A protein surface built largely from β-strands poses a mixed chemical problem. It presents nonpolar side chains that shed water readily, charged side chains that do not, and backbone groups that need hydrogen-bond partners once they are covered. A binder has to accommodate all of them with a single fold. The target here is an HMA domain-containing protein from Thermosphaera aggregans, and the binder is a 68-residue miniprotein.

Target sequence, possibly one domain of the full protein: MLIGLSFKLLKLKVRSKGCASCTLTAVRHLLKIPGVKGVRAVGDYLIVVMDPSVDHNRVLNNEELNLYYRVVHWEVVEEAPHGFKLSNG

Starting binder: SIEKIVEELKSRGMPDEVIEIIVMIYNVLREEGLLSKIEELEFYWNGSPEMKKYLEEAFKILKKHIAQ

Co-folded model of the target and the binder:
């Protein structure tokens, strides 16, 4: 039996619509979505940290995200890696 | 290794929530072949300022171990 995680991740592979400085603006709007706690931008990815109860479609359908980026692939990560586990949860 | 990173984070008194986030992000970066790019952008956090401080320190520790 897996112990539930405090968060889940949404991996977004994105293509910029041509605005190199717009990443921070898009990230700030994603962070306003209730339950979204953090965003890591790295390479062509935005990694969204959110409460497990958040419907990831709220992120995918965010107006400001889609204004600046095309999401070409996405995946929800809801499990810790096998063999690694925190003592409480 | 991620186990050594977790041990150091625990020894630094990091909250379990921070360690969980670090482990999950590490695994995503490893799986996607992005570990070498960990220094390109900062992690943005909309939670408590205390949590932000812990995450910033934890990412520094993570980056140190990846560079080795």
């Amino acid at each position: 039996m897996l112990i539930g995680l405090s968060f889940k991740l949404l991996k977004l592979k994105v293509r910029s619509k041509g605005c190199a400085s717009c990443t921070l603006t898009a990230v700030r709007h994603l962070l306003k979505i209730p339950g979204v706690k953090g965003v890591r931008a790295v390479g062509d990815y935005l990694i969204v940290v959110m409460d497990p109860s958040v419907d990831h479609n709220r992120v995918l359908n965010n107006e400001e995200l889609n204004l600046y980026y095309r999401v070409v692939h996405w995946e929800v990560v809801e499990e810790a890696p096998h063999g690694f586990k925190l003592s409480n949860g | 290794s991620i186990e050594k990173i977790v041990e150091e984070l625990k020894s630094r008194g990091m909250p379990d929530e921070v360690i969980e986030i670090i482990v999950m992000i590490y695994n995503v970066l490893r799986e996607e072949g992005l570990l070498s790019k960990i220094e390109e952008l900062e992690f943005y956090w909309n939670g408590s300022p205390e949590m932000k401080k812990y995450l910033e320190e934890a990412f520094k520790i993570l980056k140190k171990h990846i560079a080795q």

None of these binders has been made or assayed, so every structure and outcome is computed rather than measured.

In the starting model, the binder's second helix lies across target residues that include F7, L9, I47 and F84. A loop then leads to a short binder strand, which pairs with the target backbone around K37 to V39. Each variant is made from the best design so far, the incumbent, and compared with it. Its swaps are carried forward only if it scores above that design.

The first variant, Y44A, scores level with the starting design. Y44, on the binder's strand, rests against target L24 and V27 and makes a backbone hydrogen bond with target V39. Alanine gives up the side-chain packing but keeps the hydrogen bond, which suggests that the ring adds little to the strand pairing. The starting design remains the incumbent.

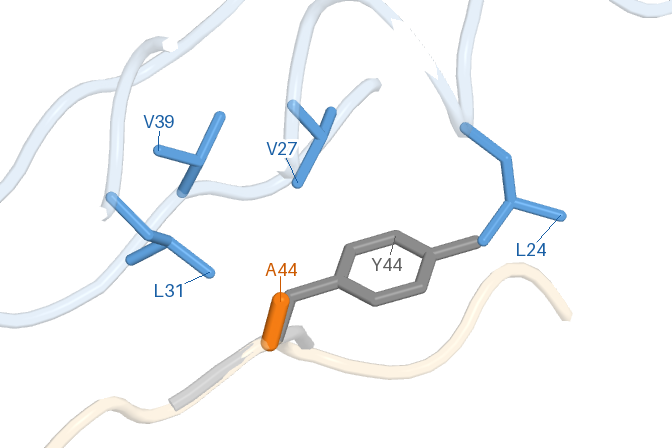
Y44A beside target L24, V27, L31 and V39, with the old side chain in gray, the new one in orange and target residues in blue. Here and below, any dashes link polar atoms that lie close in one sampled model; some don't hold up in repeat predictions, and the text doesn't count them.

With I19M, predicted affinity is essentially unchanged. In the binder's second helix, I19 lies against target F84, whereas the more flexible methionine only grazes target L86. Losing this one nonpolar contact appears to cost little, perhaps because binder V23 also covers F84.

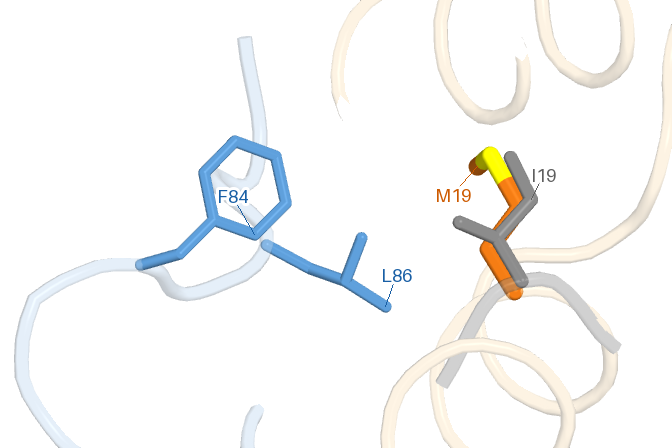
I19M with target F84 and L86.

A variant combining L29F, K37E and I38L ties with the incumbent. Phenylalanine at helix position 29 meets target V42, as leucine did. In the binder's loop, position 37 stays at the fringe of the interface near target G43 despite its reversed charge, while L38 gains a backbone hydrogen bond to target R40. The swaps could be individually neutral or could offset one another, and none is kept.

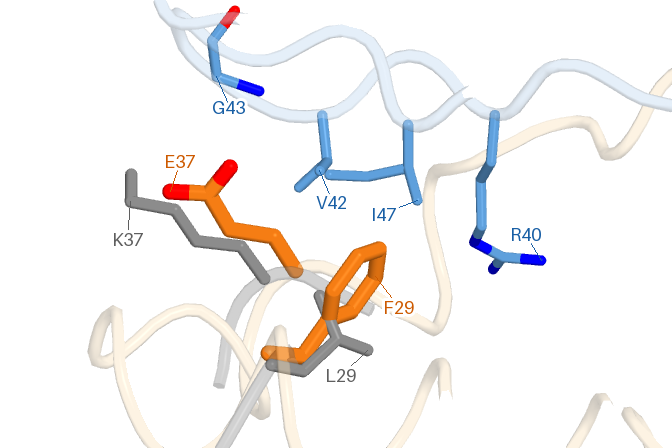
L29F and K37E near target R40, V42, G43 and I47.

Predicted affinity falls with M24Y. The methionine extends from the middle of the binder's second helix to target K8 and L9. The tyrosine variant cannot be placed reliably on the target, so its contacts are unknown. A reasonable inference is that a broad, rigid ring fits poorly where a slender chain can adapt to the surface.

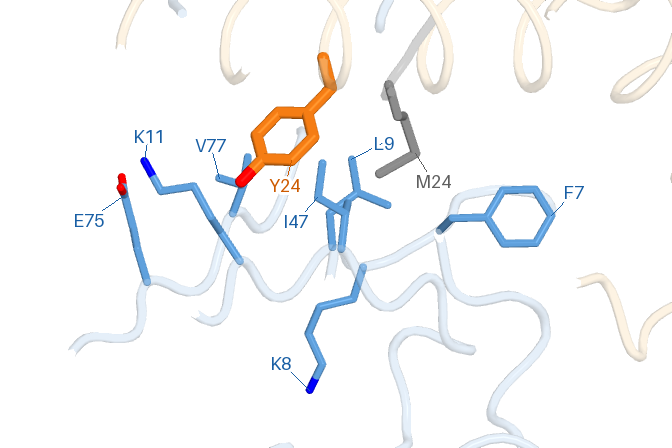
M24Y among target residues including F7, K8, L9 and V77.

F43L scores about the same as the incumbent. On the binder's strand, F43 covers target G38 and R40. Leucine is still nonpolar but smaller, and the model leaves its placement uncertain. The aromatic ring seems dispensable, though the contacts cannot tell us why.

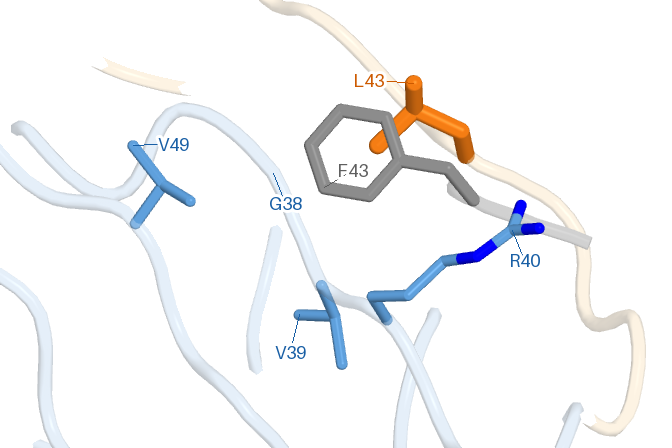
F43L next to target G38, V39, R40 and V49.

The swap E20Y leaves predicted affinity where it was. The glutamate, in the second helix, touches target L5 and S6 and hydrogen-bonds to both the side chain and the backbone of S6. Tyrosine instead lies against target L5, F7, A80 and F84 and bonds to the backbone of A80. Elsewhere, binder W45 picks up target V49 while binder M24 loses target K8. One set of interactions apparently replaces another of similar worth.

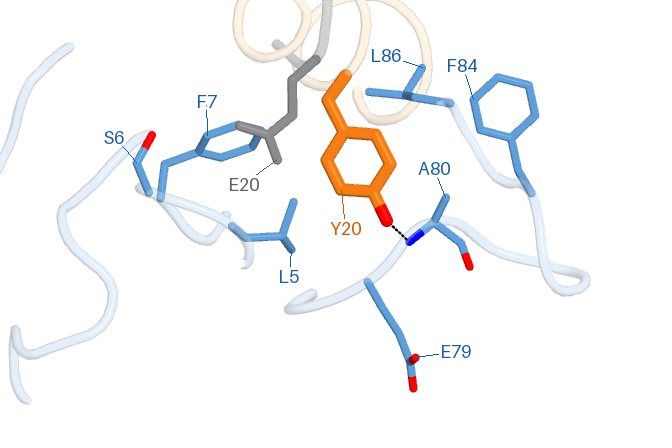
E20Y with target residues including L5, S6, F7, A80 and F84.

Together, E20K, V23I and L34A make no appreciable difference to predicted affinity. They reverse the charge beside target S6, enlarge the helix residue facing target P81 and F84, and shorten the loop residue that leans on target Y45. No dependable arrangement emerges for this variant, so the tolerance has no structural explanation.

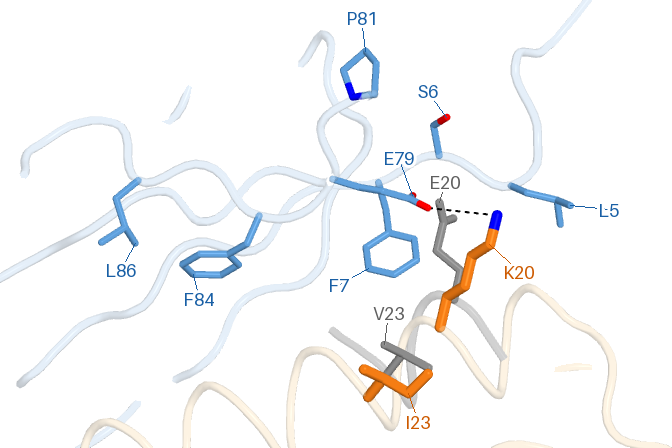
E20K and V23I near target L5, S6, P81 and F84.

V28W scores below the incumbent. V28 is a compact residue of the second helix that sits against target K11 and I47. Tryptophan is the bulkiest side chain, and it probably needs more room than exists between the helix and the target's strands. Crowding remains an inference, because the variant's bound geometry is unresolved.

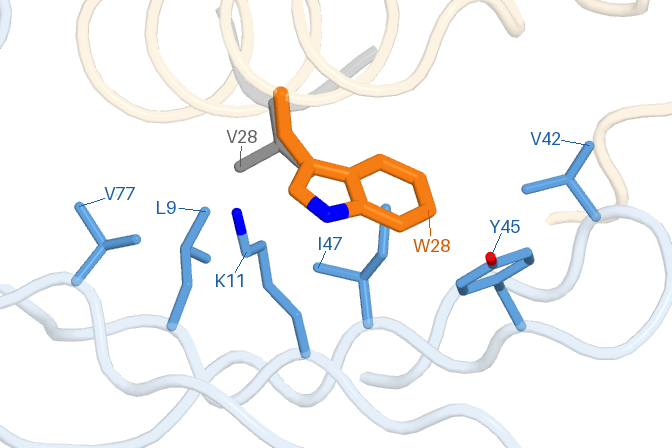
V28W among target L9, K11, V42, Y45, I47 and V77.

Predicted affinity holds steady with E32A. At the end of the second helix, E32 forms a salt bridge with target K11 and a hydrogen bond with target Y45, but it also lies near the negative charge of target E75. Alanine can make neither bond and suffers no repulsion. Those effects may cancel, although there is no trustworthy model of the variant to check against.

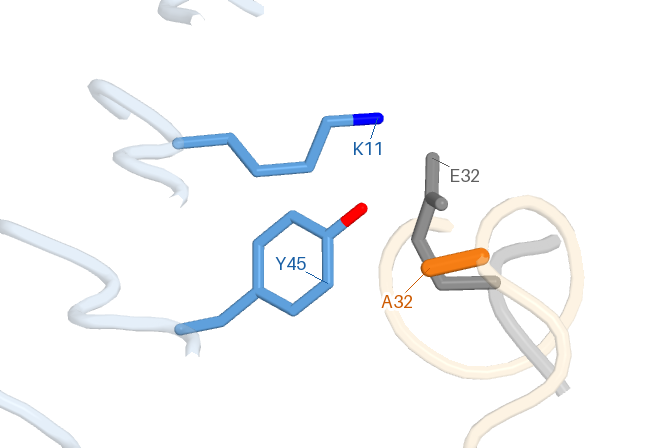
E32A with target K11 and Y45.

The D16P variant scores alongside the incumbent. Aspartate and proline both touch target L86, and proline is often tolerated near the beginning of a helix, where its missing amide hydrogen is not needed. Binder E20 loses its packing against target S6, and binder K63 comes near the like-charged target R40, with no evident net effect.

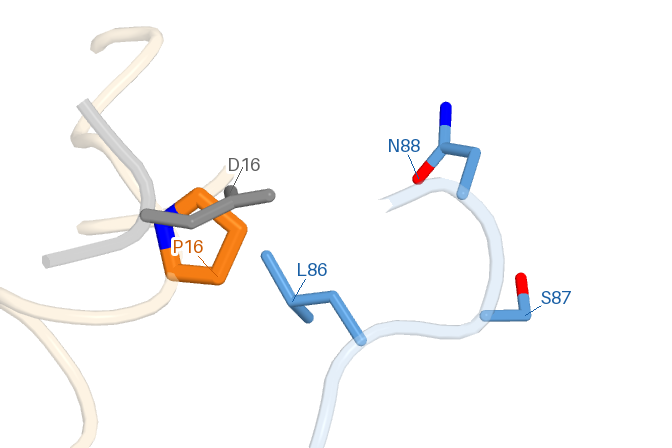
D16P beside target L86, S87 and N88.

With M24R, predicted affinity neither rises nor falls. Arginine keeps methionine's contact with target L9, exchanges target K8 for L5, and hydrogen-bonds to the backbone of target F7. Binder I25 also gains contact with target I47. Since a long, charged residue is accepted where tyrosine is not, shape may matter more here than polarity.

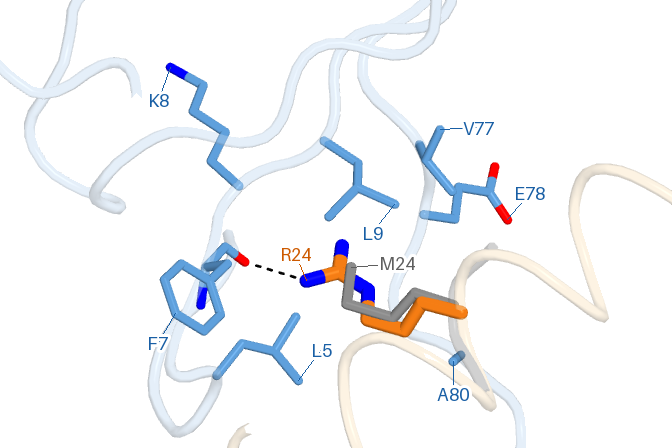
M24R with target residues including L5, F7, K8 and L9.

M24L scores on a par with the incumbent. Leucine retains the contact with target L9 but not the one with K8. Methionine, arginine and leucine all offer an aliphatic surface to L9, which supports the idea that tyrosine's ring is the difficulty. The incumbent is still the starting design.

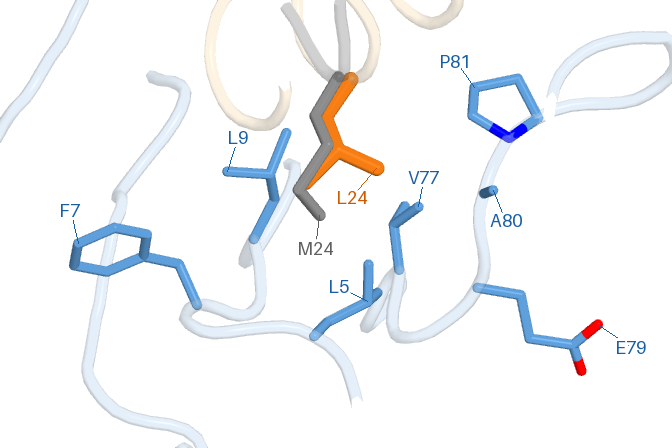
M24L with target residues including L5, F7, L9 and V77.

Combining V28A, E32G and E42D produces no clear shift in predicted affinity. The first two swaps cut back helix side chains that meet target K11, Y45 and I47. The third shortens a loop residue that only brushes target V39, R40 and A41, while preserving its charge. The new contacts are uncertain, but in this combination, at least, position 28 tolerates a smaller residue.

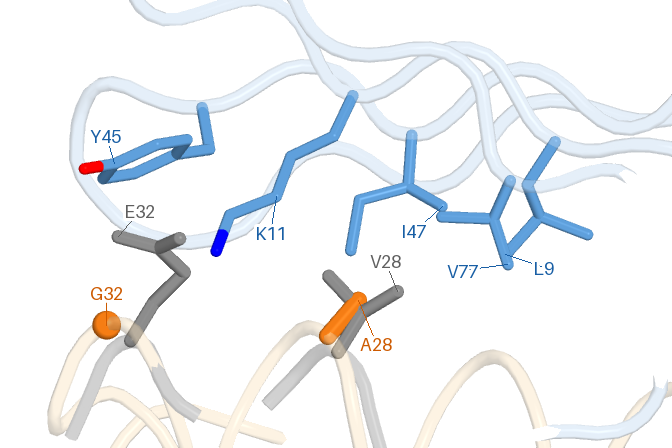
V28A and E32G near target L9, K11, Y45, I47 and V77.

With E42G, predicted affinity rises sharply, and the variant becomes the incumbent. The glutamate, in the loop just before the binder's strand, makes only glancing contact with target V39, R40 and A41. Glycine forms a backbone-to-backbone hydrogen bond with A41, extending the pairing that binder Y44 and N46 make with target V39 and K37.

Having no side chain, glycine can adopt backbone angles that are costly for other residues, and this plausibly lets the loop settle against the target strand. Removal of the negative charge may also contribute. Both readings fit the lack of gain in the variant containing E42D. Binder K63 again approaches target R40, a pairing of like charges that does not prevent the improvement.

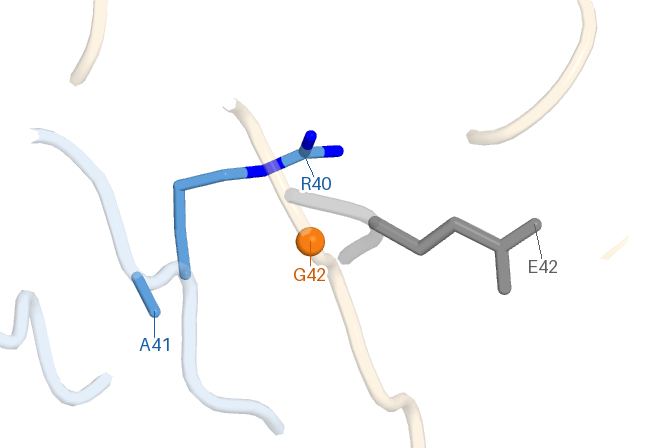
E42G beside target R40 and A41.

The variant carrying I2V, K37L and L41E scores above the incumbent and replaces it. V2, in the binder's first helix, reaches target F84, where isoleucine had no lasting contact. Loop position 37 still only skims target V42 and G43. L41 had been lying against target R40 and V42, whereas E41 bonds to R40 through its backbone and touches target A41 and V42. A negative charge near R40 could be favorable, though no salt bridge appears there, and binder E31 loses its salt bridge with target K11. This comparison cannot assign the gain to one swap, and all three go forward with E42G.

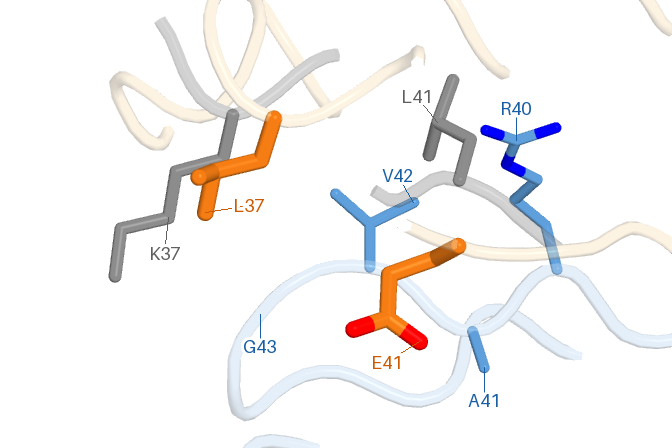
L41E and K37L along target R40, A41, V42 and G43.

V23P leaves predicted affinity about the same. Proline meets target P81 and F84 just as valine does. Small adjustments appear elsewhere: binder E20, L29 and N46 gain contacts with target L86, I47 and V36 respectively, while binder M51 leaves target F7. A proline within a helix usually brings strain, which might offset the added contacts. Valine stays.

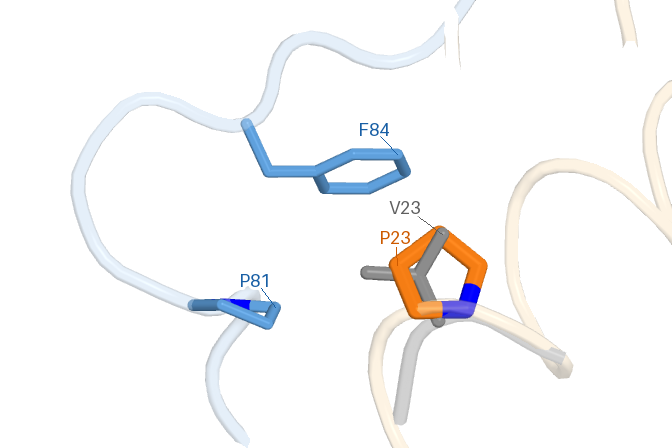
V23P facing target P81 and F84.

The reversion L37K scores level with the incumbent. Either residue lies at the edge of target V42 and G43, and the loss of contact between binder L34 and target V42 has no apparent cost. This variant isolates one member of the earlier trio, implying that its gain comes from I2V, L41E or both. The incumbent keeps L37.

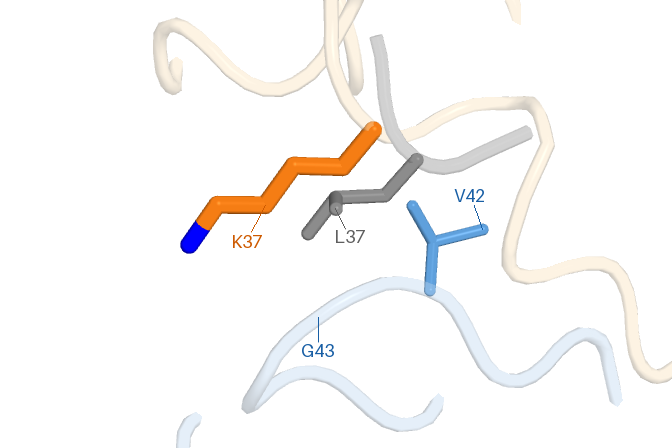
L37K near target V42 and G43.

Predicted affinity rises with I38L, and the swap is kept. In the binder's loop, I38 meets target R40 through a backbone hydrogen bond, while L38 packs against that arginine instead. The backbones of binder E39 and G42 now bond to R40 as well, and binder L29 gains target I47. In exchange, binder L34 and E41 lose their packing against target V42, and E41 also leaves target A41.

Moving the side-chain branch one carbon farther from the backbone may let the loop wrap around R40, whose guanidinium group can donate hydrogen bonds to several carbonyls. The same swap brought no gain alongside L29F and K37E in the starting design. Either those partners masked it or its benefit depends on the swaps adopted since.

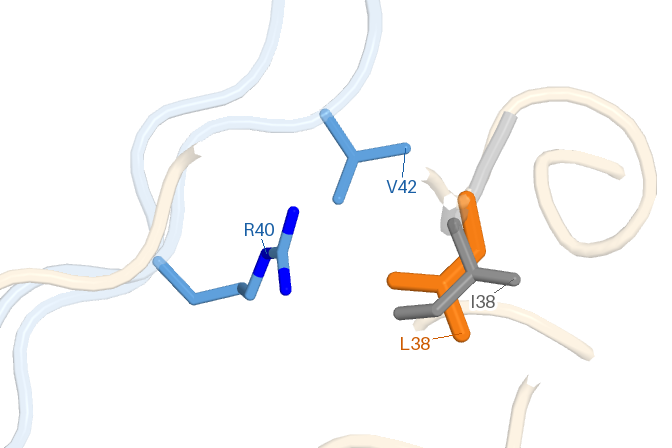
I38L with target R40 and V42.

The best design overall carries I2V, K37L, I38L, L41E and E42G. Its predicted affinity is far above that of the start, and its interface is modelled with confidence.

Final binder: SVEKIVEELKSRGMPDEVIEIIVMIYNVLREEGLLSLLEEEGFYWNGSPEMKKYLEEAFKILKKHIAQ

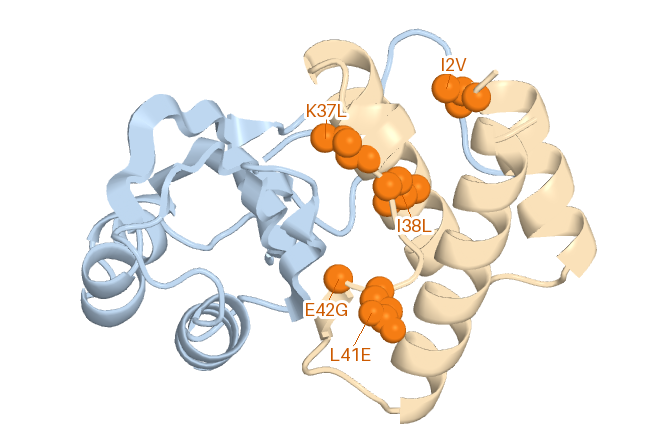
The final complex, with the target in pale blue, the binder in pale orange and the side chains that differ from the start as orange spheres.

The predictions favor, above all, a binder whose backbone follows the target strand from K37 to A41 and whose loop surrounds target R40. Binder G42, Y44 and N46 supply the strand pairing, and the backbones of E39, E41 and G42 bond to the arginine, while I25, L38, F43 and F59 pack around it. Glycine at binder position 42 is the clearest preference, followed by leucine at 38 in that setting. V2 and E41 are supported only jointly, and in the final model it is binder V6 rather than V2 that meets target F84.

Along the second helix, the predictions favor a compact residue at binder position 28, facing target K11 and I47, and a side chain with an aliphatic stem at 24, facing target L9. The bulky aromatics tried there, tryptophan at 28 and tyrosine at 24, are the swaps to avoid. Binder positions 16, 19, 20, 23, 32, 37, 43 and 44 each accept a different side chain with little predicted effect, so there appears to be more freedom in those side chains than in the way the loop meets target R40 and A41.